# Fitting a nanobody to a glutaredoxin

An exposed β-strand offers a binder backbone hydrogen bonds, but water competes for them, and the neighboring side chains must be accommodated too. On this glutaredoxin from Betaproteobacteria, those neighbors mixed acidic groups with small hydrophobic ones, beside a loop bearing a tyrosine. Which side chains could suit such a patchwork?

All structures and effects here came from computer prediction, not measurement, and may not reflect real binding.

Target sequence: MAESSRARPRFTVYSRAYCHLCDDMLEALEALRGEAGFDFEAVDVDADPVLESRFGEFVPVLMHGERELARGRLDSSLVRAYLRDFG

Starting nanobody: QVQLQESGGGSVQAGGSLRLSCVASGSTSNIYNMDWYRQAPGKQRELVAGILIDGTTKYGDFVKGRFTISRDNAKNTVYLQMDSLKPEDTAVYYCAARTLIGYRLSPRYWGHGTQVTVSS

The two are predicted to dock like this:
């Protein structure tokens, strides 16, 4: 299957300065990265008004492209299930 | 790419004052914020104060006006003025920073910590 040979998915965490839940999600993702096949990056929603309008009141928001995987708190079992189906 | 060095810690009696300094070096042109955290034995690390590049500040609730964060951009230095110190302020104080390039945040950079001890 062509999808089984894809590169590791890269997730985006929409976050904000001085956000405890954002810090918690980033720490959880860093820990999960050690056992699961993905990369991620943090994005500051306040650096772009489009991002702030879309995500600002909901941070942290975990996305893969346009697909929302989680918001608020990370459920690592949902991420693991997503990774199984993804590839 | 950013190194942080704290100074100014020490011992003081309750009611006293200390001024902490943190100097950033390395790739400092993209610094987004510089913050102070603290951690007492057996407790979680908590935000004391932070300052964004635009000057916006944030304080932990326990500060209650006793501490003031300030910045000297020419020296890449952030300060924490701590007044009216209490024994419960005893902790290791850490400087932290992130960089921002476009909308992408770096992982947090940490200093080594400086001990603050407040005796009653």
């Amino acid at each position: 299957m062509a999808e089984s040979s894809r590169a590791r998915p890269r997730f985006t965490v929409y976050s904000r300065a001085y956000c405890h839940l954002c810090d918690d999600m980033l720490e959880a993702l860093e820990a999960l990265r050690g056992e699961a096949g993905f990369d991620f990056e943090a994005v500051d929603v306040d650096a772009d008004p489009v991002l702030e309008s879309r995500f600002g009141e909901f941070v942290p928001v975990l996305m893969h492209g346009e697909r929302e995987l989680a918001r608020g708190r990370l459920d690592s079992s949902l991420v693991r299930a997503y990774l199984r189906d993804f590839g | 790419q950013v190194q942080l060095q704290e100074s100014g810690g020490g011992s003081v009696q309750a009611g006293g004052s200390l001024r902490l300094s943190c100097v950033a070096s390395g790739s400092t042109s993209n610094i987004y914020n510089m913050d102070w955290y603290r951690q007492a034995p057996g407790k979680q690390r908590e935000l004391v104060a932070g300052i964004l590049i635009d000057g916006t500040t944030k304080y932990g609730d326990f500060v209650k006006g006793r501490f003031t964060i300030s910045r000297d951009n020419a020296k890449n230095t952030v300060y924490l003025q701590m007044d009216s110190l209490k024994p419960e302020d005893t902790a290791v104080y850490y400087c932290a920073a992130r960089t921002l390039i476009g909308y992408r945040l770096s992982p947090r950079y940490w200093g080594h910590g400086t001990q603050v001890t407040v005796s009653s």

Numbering runs sequentially along each chain, rather than following an antibody scheme. At the start, the nanobody's CDR3 loop lay along the target strand from Glu41 to Asp44, while CDR1 and CDR2 surrounded the target's Tyr18. Each trial modified the best design so far and was compared with it.

## Trial 1: Y32E + D35L + L105W

In CDR1, Tyr32 touched the target's Ala17 and hydrogen-bonded to Asp44, while Asp35 hydrogen-bonded to Tyr18. In CDR3, Leu105 contacted the target's Ala42 and Asp44, sharing a backbone hydrogen bond with Ala42. Predicted affinity was lower, and the starting design stayed.

The nanobody docked differently, with Trp105 against the target's Arg16, Cys19, Glu57 and Val59. Leu35 still touched Tyr18, but without the hydrogen bond. No single substitution could be blamed for the shift.

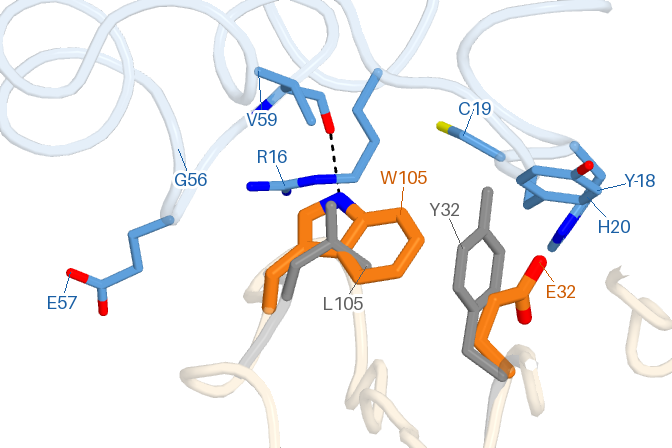
L105W and Y32E near target Arg16, Tyr18 and Glu57, with the old binder overlaid on the new pose (old side chains gray, new orange, target blue). Dashes in these pictures mark polar contacts in a single prediction; the text follows the consensus of the predictions, so the two can differ.

## Trial 2: N33F + L100K

Asn33 in CDR1 hydrogen-bonded to the target's Tyr18, and Leu100 in CDR3 grazed its Asp44 and Ala47. The pair was predicted to weaken binding greatly and was dropped.

No reliable pose emerged. Phenylalanine cannot reproduce asparagine's side-chain hydrogen bonds, which may have mattered, though the lysine could equally have been responsible.

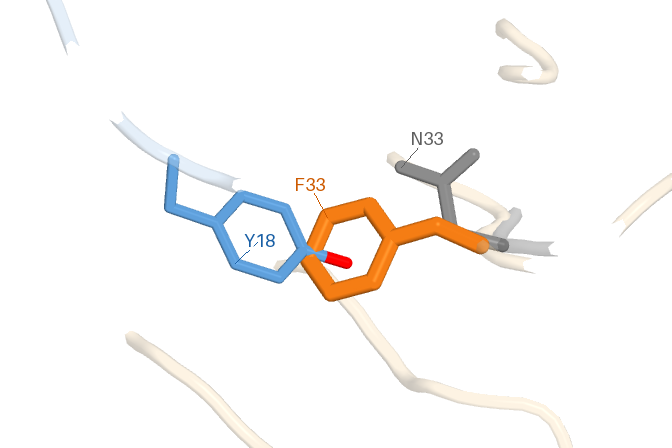
N33F overlaid on the earlier pose, beside target Tyr18.

## Trial 3: Y32R + I101R + L105P

Tyr32 bonded to the target's Asp44 and Leu105 to its Ala42 backbone, whereas Ile101 in CDR3 made no consistent contact. This variant was predicted to bind far worse and was discarded.

Its placement was uncertain. Proline lacks a backbone NH and restricts the chain, so it plausibly disturbed strand pairing, although the arginines may have contributed.

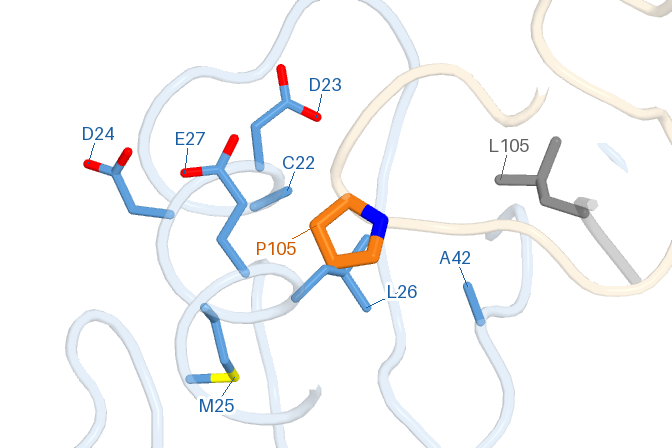
L105P overlaid on the earlier pose, near target Asp23, Leu26 and Ala42.

## Trial 4: D35Y + L52I + Y103D

Asp35 and CDR2's Leu52 both contacted the target's Tyr18. Tyr103 in CDR3 rested on the target's Val43 and Leu51, with a backbone hydrogen bond to Asp44. The combination was computed to be strongly unfavorable, leaving the starting design in place.

No dependable complex was found. One possible cause was a carboxylate at 103, facing hydrophobic side chains with acids nearby.

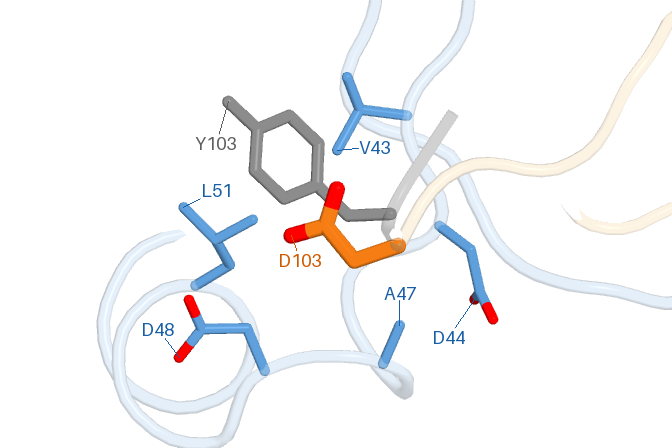
Y103D overlaid on the earlier pose, near target Val43, Asp44 and Leu51.

## Trial 5: Y32L + I51S

Tyr32 contacted the target's Ala17 and Asp44, while Ile51 in CDR2 made a backbone hydrogen bond to Tyr18. Predicted affinity was higher, and this became the best design so far.

Ser51 kept the backbone bond, while Leu32 only brushed Asp44. The tyrosine's hydrogen bond thus appeared dispensable, but the contacts did not explain the gain.

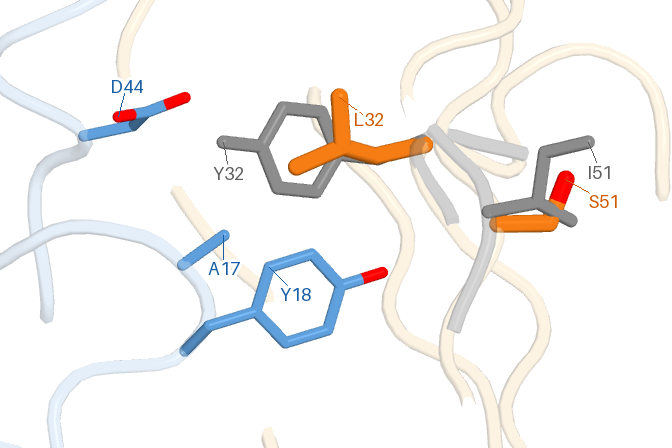
Y32L and I51S with target Ala17, Tyr18 and Asp44.

## Trial 6: D35K + S51T + Y103E

Asp35 and the Ser51 backbone hydrogen-bonded to the target's Tyr18, and Tyr103 covered its Val43 and Leu51. The set was predicted to be highly deleterious and was rejected.

The nanobody could not be placed with confidence. As in trial 4, Asp35 was lost and position 103 became acidic, so either change might have been the problem.

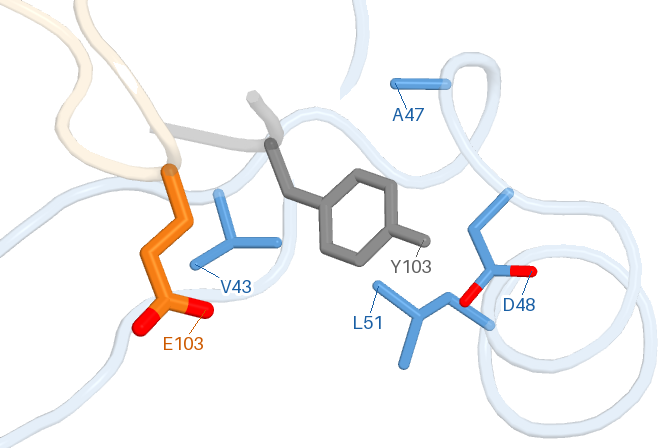
Y103E overlaid on the earlier pose, near target Val43, Asp48 and Leu51.

## Trial 7: N33D + L100M + L105R

Asn33 now only skimmed the target's Tyr18, as Leu100 did its Asp44 and Ala47. Leu105 still lay against the target's Ala42 and Asp44. Predicted affinity fell sharply, so the trial 5 design remained.

No trustworthy pose resulted. Arginine might seem a natural partner for Asp44, but sheltering its charge from water could be costly. Its effect was not isolated.

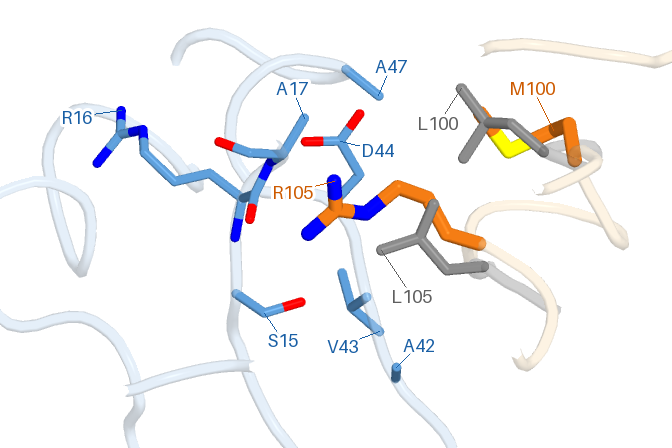
L105R and L100M overlaid on the earlier pose, near target Ala42, Asp44 and Ala47.

## Trial 8: Y103V

Tyr103 leaned on the target's Val43 and Leu51 and paired with the Asp44 backbone. Valine was predicted to strengthen binding and was carried forward.

Val103 preserved those interactions and added the target's Ala47. Compact, nonpolar and inclined toward strand conformations, valine probably fitted this hydrophobic patch more snugly than a ring did.

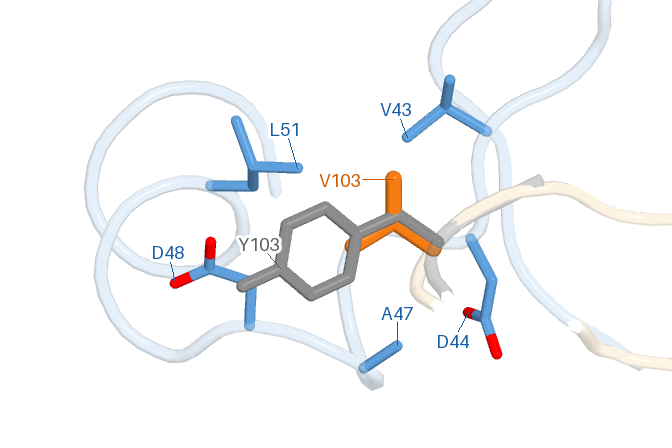
Y103V with target Val43, Asp44, Ala47 and Leu51.

## Trial 9: K58S

Lys58 in CDR2 lay against the target's Tyr18. Shortening it to serine was predicted to be neutral, and lysine was retained.

Ser58 also touched Tyr18, suggesting that this contact needed neither length nor positive charge.

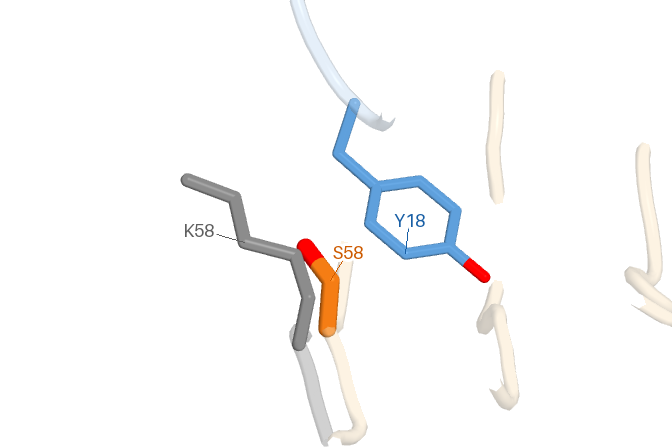
K58S beside target Tyr18.

## Trial 10: S51I + K58S

Ser51 reached the target's Tyr18 through a backbone hydrogen bond, and Lys58 touched the same residue. Predicted affinity was about the same, so the trial 8 design stayed.

Both contacts persisted, and the nanobody's Asn33 regained its hydrogen bond to Tyr18. With K58S neutral alone, isoleucine and serine seemed interchangeable at 51, pointing indirectly to Y32L as the source of the gain in trial 5.

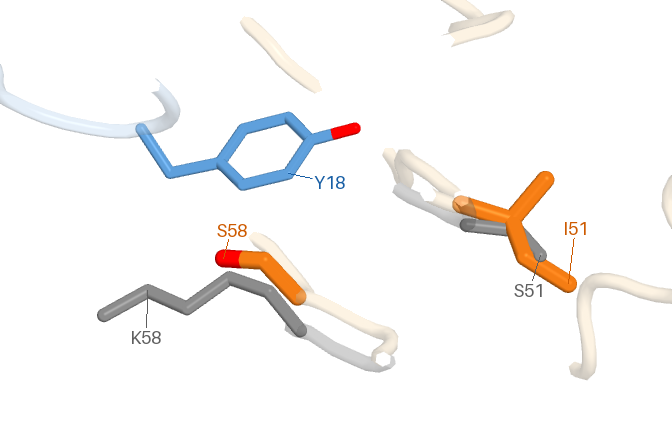
S51I and K58S beside target Tyr18.

## Trial 11: G50D

Gly50 in CDR2 made only glancing contact with the target's Tyr18. The aspartate variant was predicted to bind much worse and was set aside.

No convincing pose remained. Glycine may have been leaving room for the tyrosine ring, space that aspartate would fill with both bulk and charge.

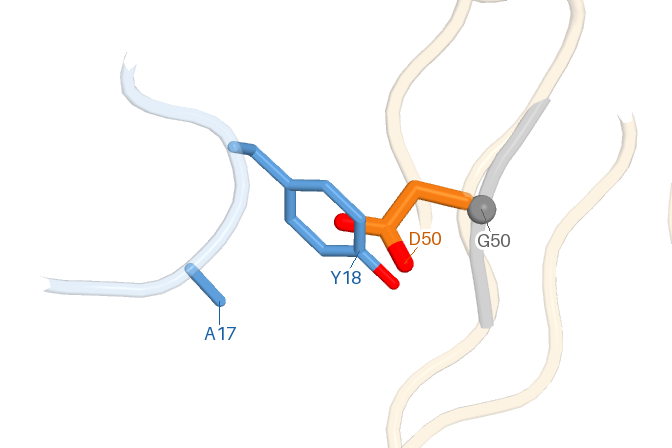
G50D overlaid on the earlier pose, near target Ala17 and Tyr18.

## Trial 12: V103H

Val103 contacted the target's Val43, Ala47 and Leu51 and bonded to the Asp44 backbone. Histidine was computed to be unfavorable, so valine stayed.

His103 kept the other interactions but lost Ala47, although the nanobody's Arg104 gained packing against the target's Glu41. Like tyrosine, this ring with a polar group seemed a poorer match for the patch.

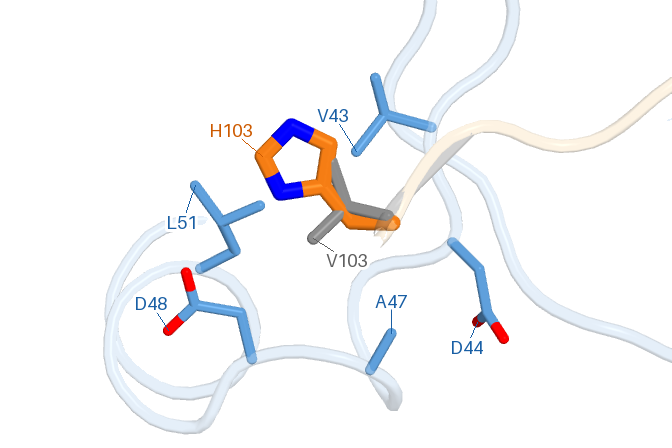
V103H with target Val43, Asp44, Ala47 and Leu51.

## Trial 13: D35L + S51M

Asp35 nestled against the target's Tyr18 and hydrogen-bonded to it, as did the backbone of Ser51. The pair was predicted to weaken binding severely and was not kept.

The binding mode became uncertain. Every variant lacking Asp35 had fared worse, suggesting that its hydrogen bond mattered, although it was never replaced alone.

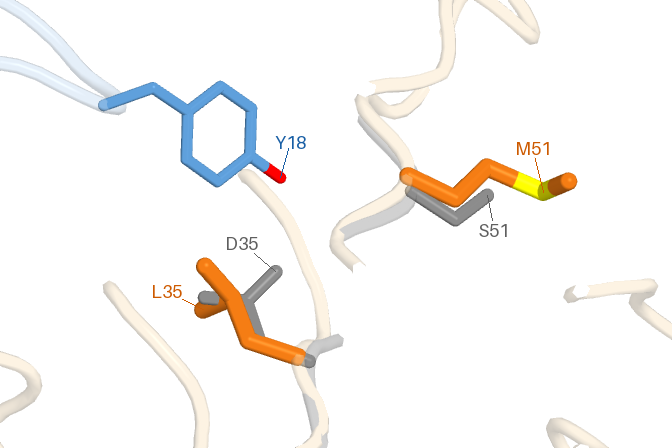
D35L and S51M overlaid on the earlier pose, beside target Tyr18.

## Trial 14: R104F + L105F + R108Y

In CDR3, Arg104 and Arg108 formed salt bridges with the target's Glu41 and Asp23, respectively, and Leu105 touched its Ala42 and Asp44. Together the substitutions were predicted to be beneficial, giving a new best design so far.

Phe104 lay against the target's Glu41 and Val43. Phe105 kept the Ala42 backbone bond and spread across the target's Ser15, Arg16, Ala17, Ala42, Val43 and Asp44. Tyr108 scarcely reached Asp23, while Leu100 settled against Asp44. Broader packing apparently outweighed the lost salt bridges, which often contribute little when exposed to water.

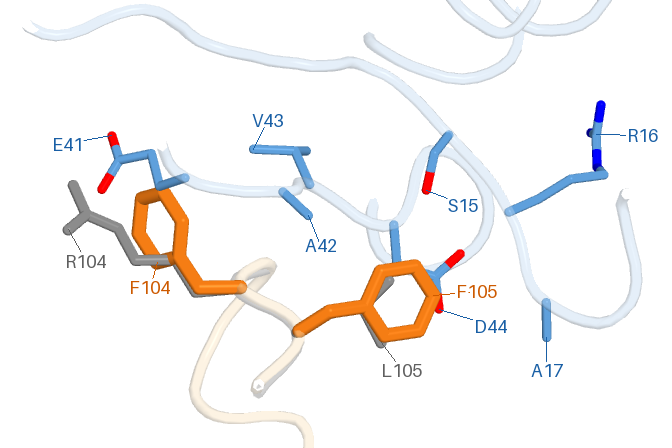
L105F and R104F with target Ser15 to Ala17 and Glu41 to Asp44.

## Trial 15: F105S

Phe105 spanned the target's Ser15 to Ala17 and Ala42 to Asp44. With serine, predicted affinity was lower, so phenylalanine was kept.

Ser105 retained only the backbone bond to Ala42, and Leu100 lost its packing against the target's Asp44. This single substitution indicated that the ring contributed beyond what the backbone supplied.

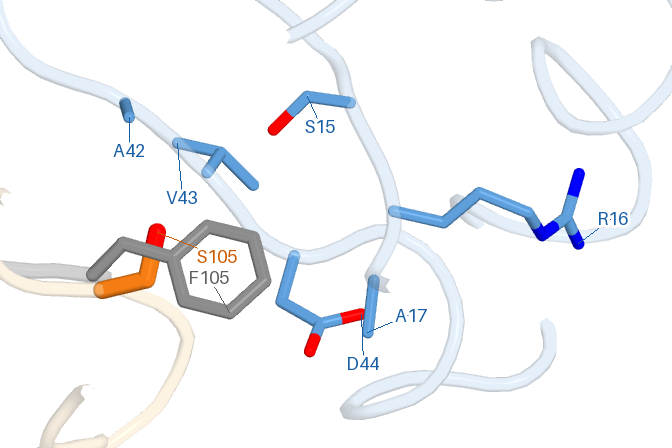
F105S with target Ser15 to Ala17 and Ala42 to Asp44.

## Trial 16: G102L + F105D

Gly102 in CDR3 lightly touched the target's Ala47, and Phe105 covered the surface between its Ser15 and Asp44. The changes were computed to be very unfavorable and were discarded.

No reliable complex emerged. Aspartate would give up the ring's packing and bring negative charge near Asp44, while leucine may have strained a bend that relied on glycine.

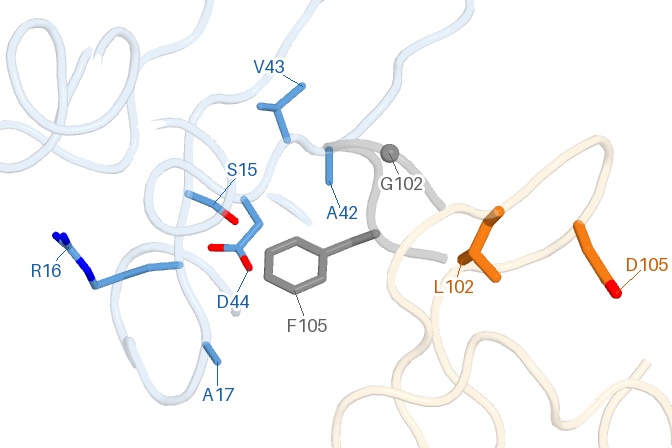
F105D and G102L overlaid on the earlier pose, near target Ala17, Ala42 and Asp44.

## The final design

The best overall design came from trial 14 and carried Y32L + I51S + Y103V + R104F + L105F + R108Y. It was predicted to bind far better than the starting nanobody, with a confidently modelled interface.

Final sequence: QVQLQESGGGSVQAGGSLRLSCVASGSTSNILNMDWYRQAPGKQRELVAGSLIDGTTKYGDFVKGRFTISRDNAKNTVYLQMDSLKPEDTAVYYCAARTLIGVFFSPYYWGHGTQVTVSS

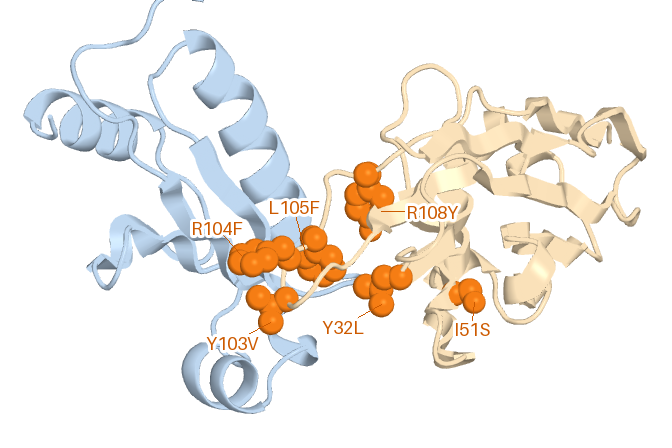
The final complex, with the target pale blue, the binder pale orange and side chains differing from the start as orange spheres.

## What this target wants

The predictions favored a CDR3 that paired its backbone with the target's Ala42 and Asp44 and covered the surroundings with nonpolar side chains. That meant compact valine at binder position 103, against the target's Val43, Ala47 and Leu51, and phenylalanine at 105, bridging strand and loop. Phe104, Tyr108 and Leu32 belonged to favorable combinations but were never tested alone.

Around the target's Tyr18, the predictions favored keeping the binder's Gly50 and probably Asp35, with Leu52 alongside. Position 51 accepted serine or isoleucine, and 58 lysine or serine.

They argued against aspartate at 50, histidine or tyrosine at 103, and serine at 105. Less certainly, since other substitutions came along, they disfavored acids at 103 and proline, tryptophan or charged residues at 105.